Mutations in a nanobody designed against SRP19

The target was the signal recognition particle 19 kDa protein (SRP19) from Thermoproteota.

Target sequence: MSKEYRGRRIVLWPANIDSTLSRSEGRKIPLRDAVRKPRVEEIVEAANRLGLNPTVEEAAYPRSWWEQRKRVVVDKVGSKLNTLRMIAQEVKKLREERRRLGK

Starting nanobody, numbered sequentially rather than by an antibody scheme: QVQLVESGGALVQPGGSLRLSCAASGFTSSIARTRWYRQAPGKEREWVAAILKAYGGTTYEDSVKGRFTISRDDARNTVYLQMNSLKPEDTAVYYCAAKEEVYSPYPVPEGVNDHWGQGTQVTVSS

Backbone model:
């Protein structure tokens, strides 16, 4: 389905939406929109719920090239920033849902 | 039972316009993505346009970009395809298809739809 997604995929590192990291450490969204220590599994689940077609890759992390880390590739919705913020918000929602069920 | 029902197909002159509707009913979970496809006689079914629940993001096949607009009315559970500047090569049966939200921490196959409509005929002819 390359035509549907041509030029419309972005790479999301967990660091990009992590509220425990500074922008110099890799965060790309405002702190108020970010989530604490997001896991790849949560990002994939959020992206699946949003219909963003996630895939997972291992690659050298840009700020620590000697480290292999998992990253998630998703469909872009609007800007890259918008897509990152949407996924972060969906992670917050699924964490809240799990807290309610965990009672 | 889950249903997608297309409507609005008609015979129209070149340069004309049509709006197709895809009404959804019976879904127990939210639709994450709705897609339009078309199939001309003797050809394979091809993707035309898609709309995501998230942000209302839209994508289009190159040959329809700028002429077709996909949109969604959540209150009516209906997705539309507005087709302008129609050409004879747009003649086809148009199908809508839906992918439901997936609650999984694992990737799922790309391009898969859970439900399909039966189609509506669009004919562009003098």
């Amino acid at each position: 389905m390359s035509k549907e997604y041509r030029g419309r995929r972005i790479v999301l590192w967990p660091a990009n939406i992590d509220s425990t990291l500074s922008r110099s450490e890799g965060r790309k969204i405002p702190l108020r929109d970010a989530v604490r220590k997001p896991r790849v599994e949560e990002i994939v689940e959020a992206a699946n719920r949003l219909g963003l077609n996630p895939t997972v890759e291992e690659a050298a992390y840009p700020r620590s090239w000697w480290e292999q880390r998992k990253r998630v590739v998703v469909d872009k919705v609007g800007s890259k920033l918008n897509t990152l913020r949407m996924i972060a918000q969906e992670v917050k929602k699924l964490r809240e849902e799990r807290r309610r069920l965990g009672k | 039972q889950v249903q997608l029902v297309e409507s609005g197909g008609a015979l129209v002159q070149p340069g004309g316009s049509l709006r197709l509707s895809c009404a959804a009913s019976g879904f127990t979970s939210s639709i994450a993505r709705t897609r339009w496809y078309r199939q001309a006689p003797g050809k394979e079914r091809e993707w035309v346009a898609a709309i995501l629940k998230a942000y209302g993001g839209t994508t289009y096949e190159d040959s329809v970009k700028g002429r077709f607009t996909i949109s969604r009315d959540d209150a009516r559970n209906t997705v539309y395809l507005q087709m302008n500047s129609l050409k004879p090569e747009d003649t086809a049966v148009y199908y809508c298809a839906a992918k439901e939200e997936v609650y999984s921490p694992y990737p799922v196959p790309e391009g898969v739809n859970d439900h399909w409509g039966q189609g509506t005929q669009v004919t562009v002819s003098s």

All structures and changes in binding described here were computed, not measured.

The first variant carried P107→L in the nanobody's CDR3, where the proline rested against T55 on a target strand. The mutation was predicted to weaken binding, so the starting design remained the parent. The variant could not be placed reliably on the target. Proline's compact ring restricts the backbone, and leucine may have been unable to hold the same loop shape.

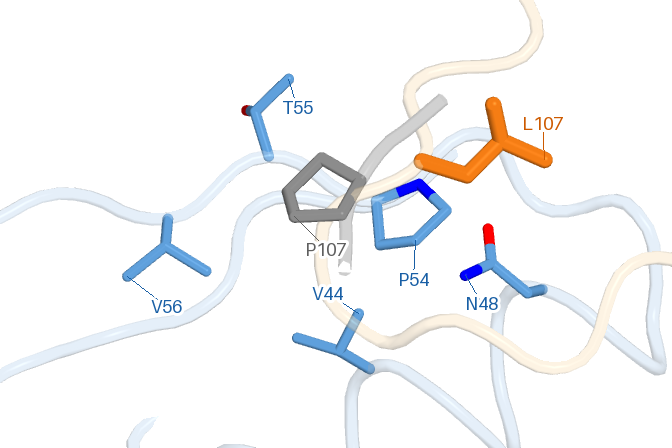
P107→L overlaid on the parent's pose, with the old side chain in gray, the new one in orange and target residues V44, N48, P54, T55 and V56 in blue. Each close-up shows one of several predicted models, with close polar atoms joined by dashes; the text follows the consensus of the predictions, so the two can differ.

Y103→I/Y106→S replaced two CDR3 tyrosines. Y103 lay against target R49, while Y106 hydrogen bonded to target N48 through its backbone. The modelled interaction got stronger, and this variant became the parent. Both contacts survived, suggesting that neither required an aromatic ring. Elsewhere, nanobody W47 gained packing against target R8, and Y55 against target L50 and Q89, while nanobody R33 and R35 lost some contacts near the target's N terminus. The gain could not be assigned to either mutation alone.

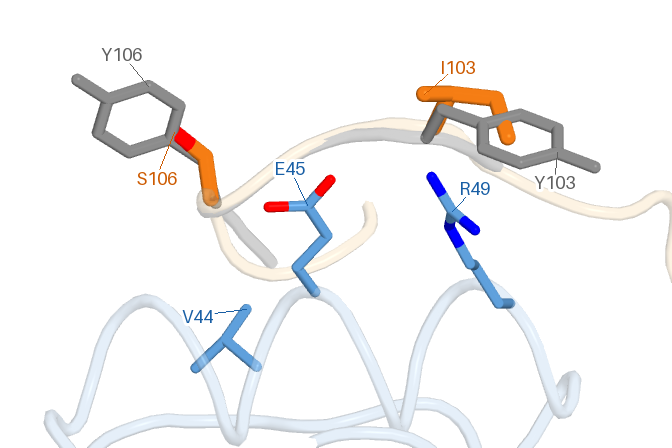
Y103→I/Y106→S beside target V44, E45 and R49.

E110→G removed a CDR3 side chain that had no consistent target contact in the parent. Predicted affinity was much lower, and no dependable binding mode emerged. The contacts did not explain this, although glycine may have made the loop too flexible.

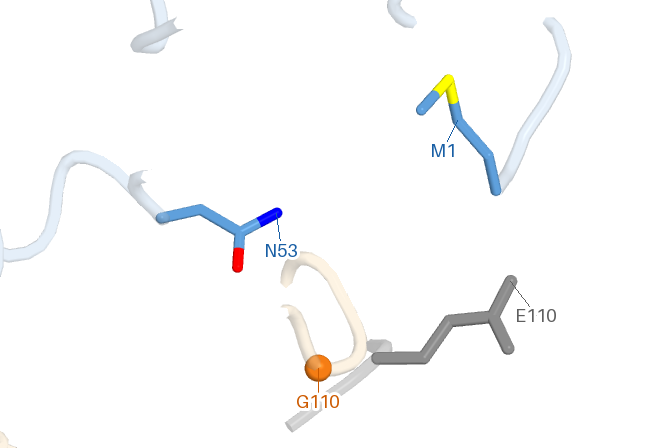
E110→G superimposed on the parent's pose, with target M1 and N53.

E101→K/I103→Y changed two CDR3 residues that both leaned on target R49. The pair outperformed the parent in silico and was carried forward along with S106. The lysine and the restored tyrosine still touched R49. A tyrosine ring can stack against arginine, which may have helped, but lysine is not an obvious charge match there, and the two effects were not separated.

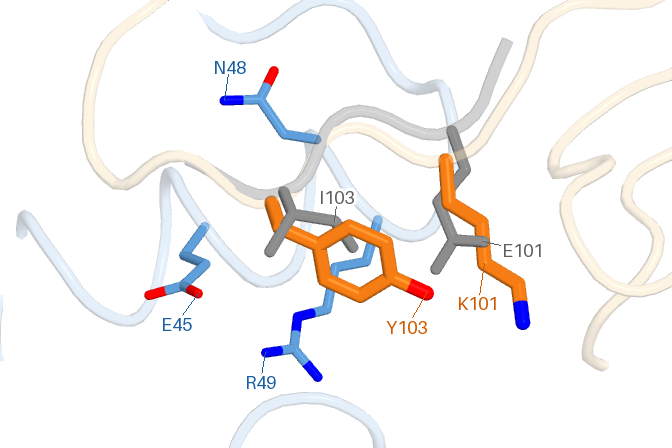
E101→K/I103→Y with target E45, N48 and R49.

Next came G57→L/S104→N. G57 in CDR2 only grazed target V77 and M86, and S104 in CDR3 made a backbone hydrogen bond to target N48. Together the mutations were predicted to weaken binding greatly, and the complex became too uncertain to read. Both added bulk where space may have been tight, so either could have been responsible.

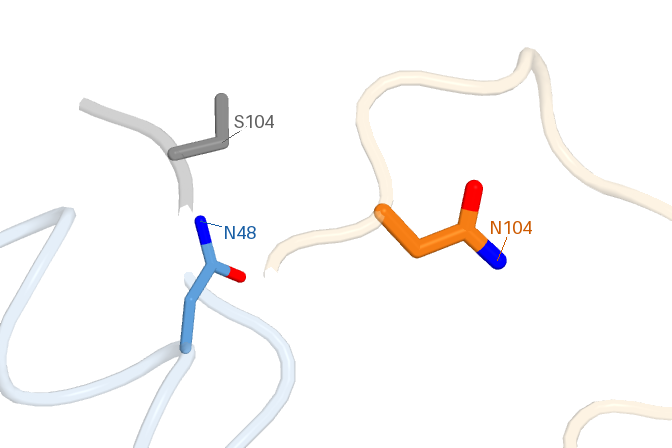
S104→N laid over the parent's pose, next to target N48.

In R33→T/S104→R, the CDR1 arginine being replaced formed salt bridges with target E4 and D75, and the serine again supplied the backbone bond to target N48. The modelled interaction got much weaker, with no well-defined placement. Lost salt bridges and crowding at position 104 were both possible causes, and this variant alone could not distinguish them.

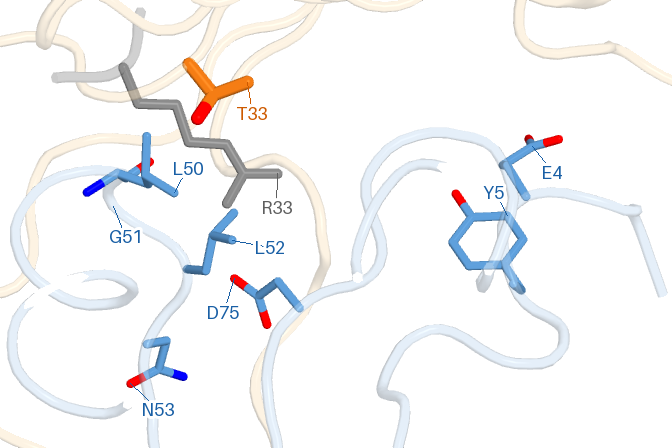
R33→T among target residues including E4, L50, G51 and D75.

V102→A/S104→R altered two residues on the same stretch of CDR3. Alongside the bond from S104, V102 made backbone-to-backbone hydrogen bonds with target N48 and R49 and sat against N48. This variant underperformed by a wide margin in silico and had no trustworthy pose. Alanine and arginine can both make backbone bonds, so reduced packing, added bulk or an altered loop shape seemed the likelier problem.

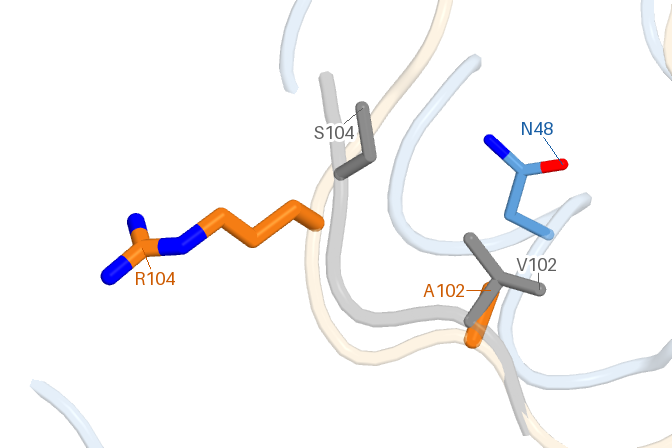
V102→A/S104→R near target N48.

Y103→W/S104→K enlarged both the ring lying on target R49 and the serine whose backbone met target N48. Predicted affinity fell sharply. No new contacts could be assigned with confidence, but two larger side chains may have kept CDR3 from lying close to this target helix.

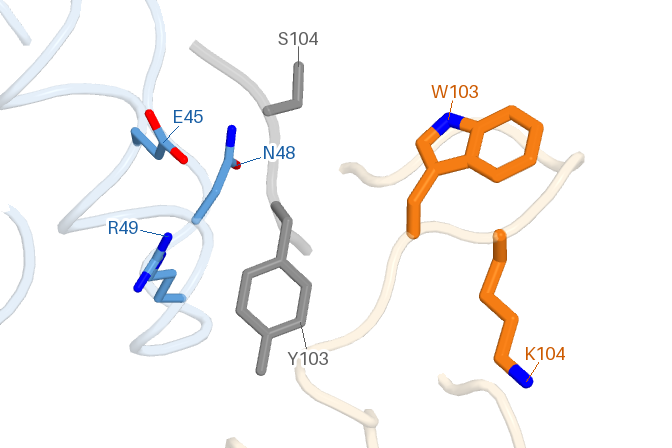
Y103→W/S104→K on the parent's pose, with target E45, N48 and R49.

P107→R replaced a proline that, in this parent, nestled among target V44, T55 and V56. Binding was predicted to weaken severely, and the nanobody found no convincing position. A long, charged side chain probably suited this largely nonpolar patch between helix and strand poorly, and like leucine it lacked proline's backbone constraint.

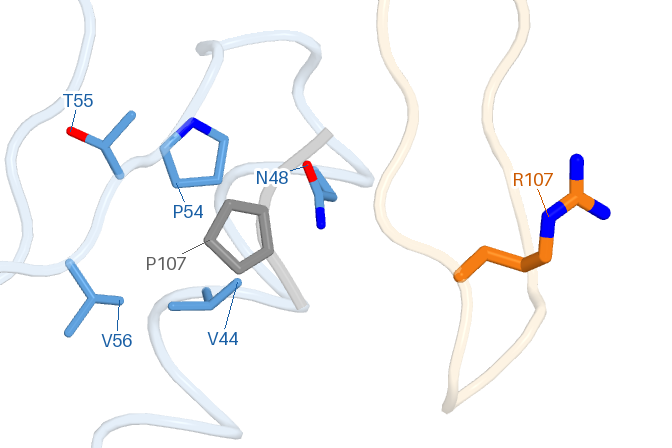
P107→R overlaid on the parent's pose amid target V44, N48, P54, T55 and V56.

V108→T/E110→G involved two CDR3 residues that only brushed the target, at N48 and N53 respectively. The computed interaction was far weaker and its geometry uncertain. Such light contacts offered little explanation. E110→G had already fared badly alone in an earlier parent, making it the likelier cause without clearing V108→T.

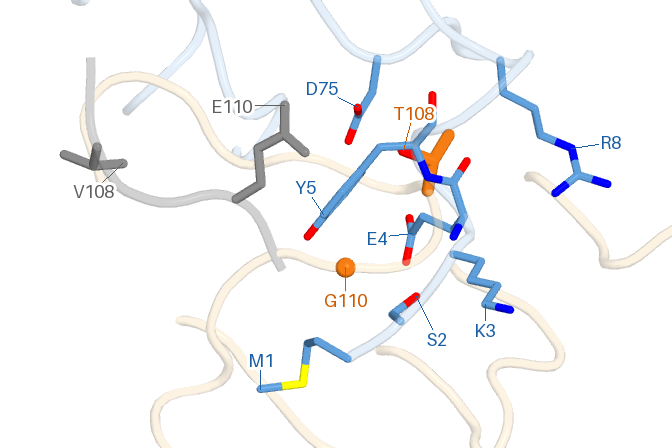
V108→T/E110→G placed on the parent's pose, with target residues including M1, E4, Y5, R8 and D75.

K53→S shortened a CDR2 lysine that had no regular partner on the target. Predicted affinity was essentially unchanged, and the parent was kept. Serine found no steady partner either, consistent with a position that contributed little to the interface.

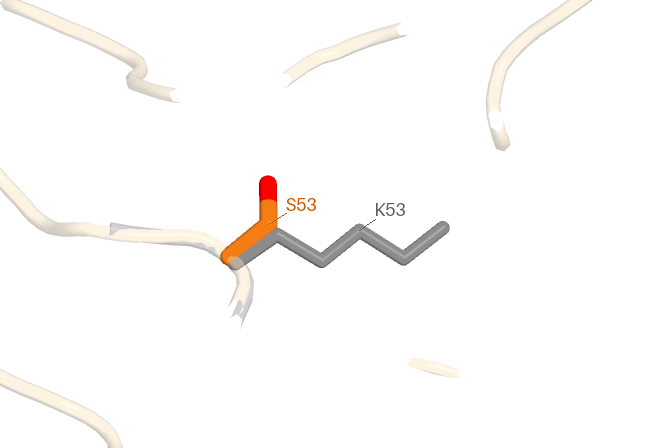
K53→S, with no target residue near enough to draw.

Y103→K/S104→R exchanged the tyrosine against target R49 and the serine bonded to target N48 for basic residues. In silico, the variant badly underperformed the parent, and its pose was unresolved. Extra positive charge near R49 could have been repulsive, although every variant that enlarged position 104 had suffered, including the one with neutral asparagine.

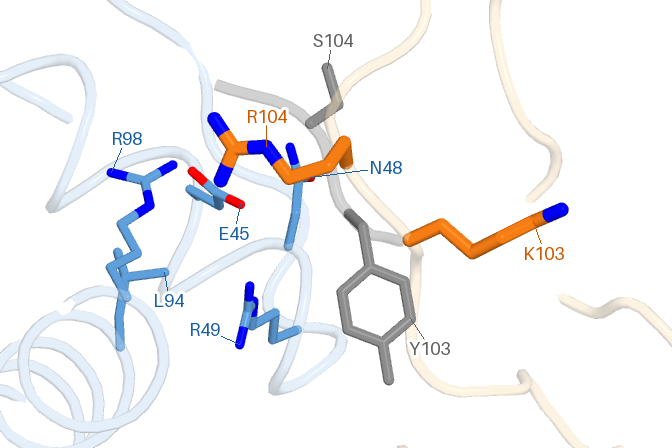
Y103→K/S104→R superimposed on the parent's pose, with target E45, N48, R49, L94 and R98.

R33→T was then made by itself, replacing the arginine that paired with target E4 and D75. It was predicted to strengthen binding, and the variant became the parent. T33 hydrogen bonded to the backbone of target L50, and nanobody R35 gained a hydrogen bond to the backbone of target G51. The shorter side chain may have let CDR1 settle against the end of the helix, outweighing the salt bridges. The result also implicated S104→R in the earlier R33→T/S104→R outcome.

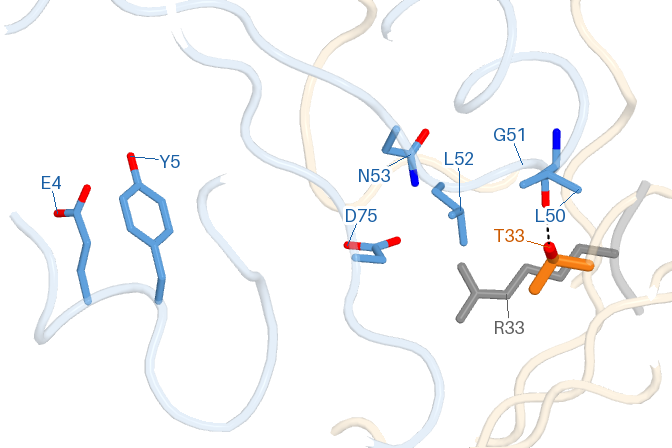
R33→T with target E4, Y5, L50, G51, L52, N53 and D75.

Y55→E/V108→Y combined changes in CDR2 and CDR3. Y55 lay across target L50, M86 and Q89 and hydrogen bonded to target E90, whereas V108 scarcely reached target N48. Predicted affinity dropped steeply, leaving no reliable complex. Glutamate would have removed the aromatic packing and put a negative charge near E90, though the bulk of Y108 might also have mattered.

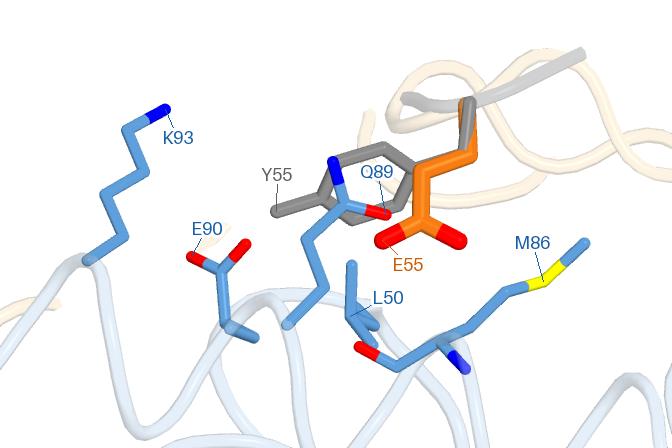
Y55→E laid over the parent's pose, with target L50, M86, Q89, E90 and K93.

L52→I/V112→W changed a CDR2 leucine that contacted the target's own L52 and V77, plus a CDR3 valine in marginal contact with target N53. The modelled interaction became much weaker. Isoleucine kept both hydrophobic partners, but W112 made no lasting contact and the nanobody shifted on the target. Either isoleucine's different branching or the large indole could have prompted that shift.

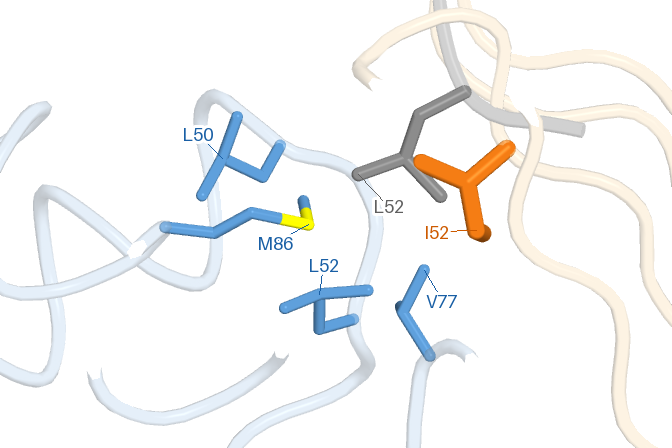
Nanobody L52→I beside target L50, L52, V77 and M86.

With Y55→N/V108→G, smaller residues replaced the tyrosine spanning target L50, M86, Q89 and E90 and the valine skimming target N48. Binding was predicted to be far weaker, and no clear pose emerged. Asparagine is neutral, so loss of the ring was a more economical explanation for both Y55 variants than charge repulsion. Both also changed V108, however, which left the cause open.

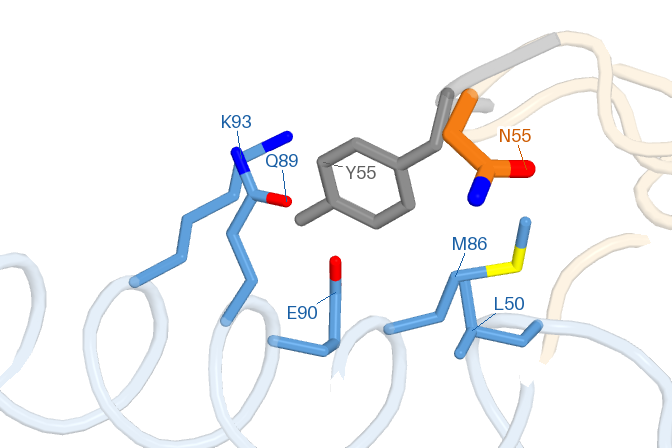
Y55→N on the parent's pose, near target L50, M86, Q89, E90 and K93.

P107→S put a small polar residue where proline met target V44, T55 and V56. It underperformed heavily in silico and could not be positioned with any certainty. Hydrophobic, charged and small replacements had all lost to proline, suggesting that the ring's particular shape and rigidity mattered.

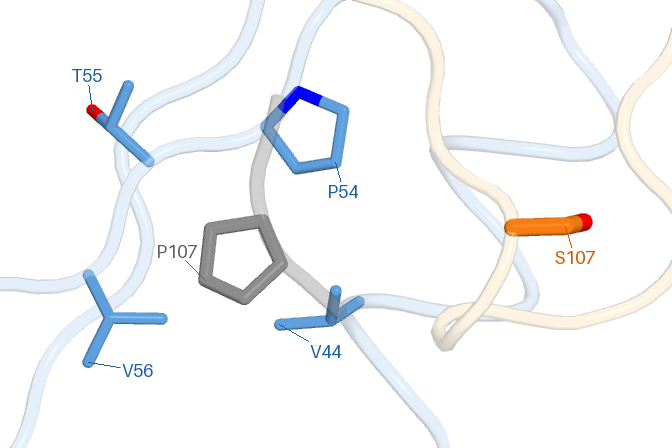
P107→S overlaid on the parent's pose, with target V44, P54, T55 and V56.

The best design overall carried R33→T/E101→K/Y106→S, with position 103 back at its original tyrosine. Its predicted affinity was much higher than that of the starting nanobody, and its interface was modelled with confidence.

Final sequence: QVQLVESGGALVQPGGSLRLSCAASGFTSSIATTRWYRQAPGKEREWVAAILKAYGGTTYEDSVKGRFTISRDDARNTVYLQMNSLKPEDTAVYYCAAKEKVYSPSPVPEGVNDHWGQGTQVTVSS

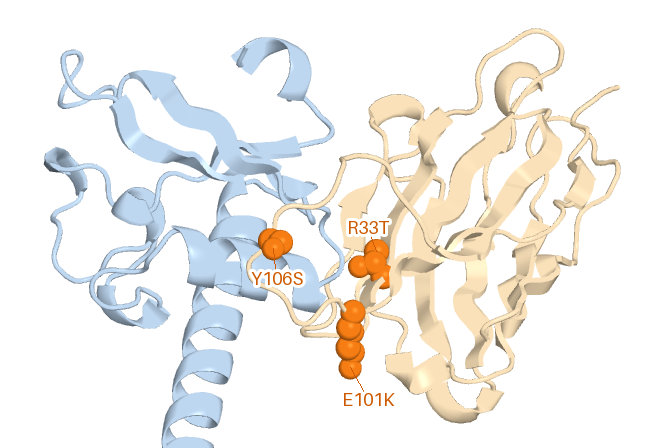
The whole final complex, with the target in pale blue, the nanobody in pale orange and side chains that differ from the start as orange spheres.

The predictions favored a binder whose CDR3 followed the target helix around N48 and R49, making backbone hydrogen bonds from V102, S104 and S106. That arrangement went with a small serine at 104, a side chain at 103 able to lie against target R49 (tyrosine or isoleucine), and proline at 107 against target V44, T55 and V56. Position 106 did not need a ring. In CDR1, a short threonine at 33 bonding to the target L50 backbone was preferred to arginine, while nanobody R35 engaged target G51 and D75. In CDR2, the favored design kept leucine at 52 against target L52 and V77, and tyrosine at 55 to cover target L50, M86 and Q89 and bond to E90.

The predictions argued most directly against replacing P107 or putting glycine at 110. Larger residues at 104, nonaromatic polar residues at 55 and the L52→I/V112→W combination were also disfavored, although that evidence came from paired mutations.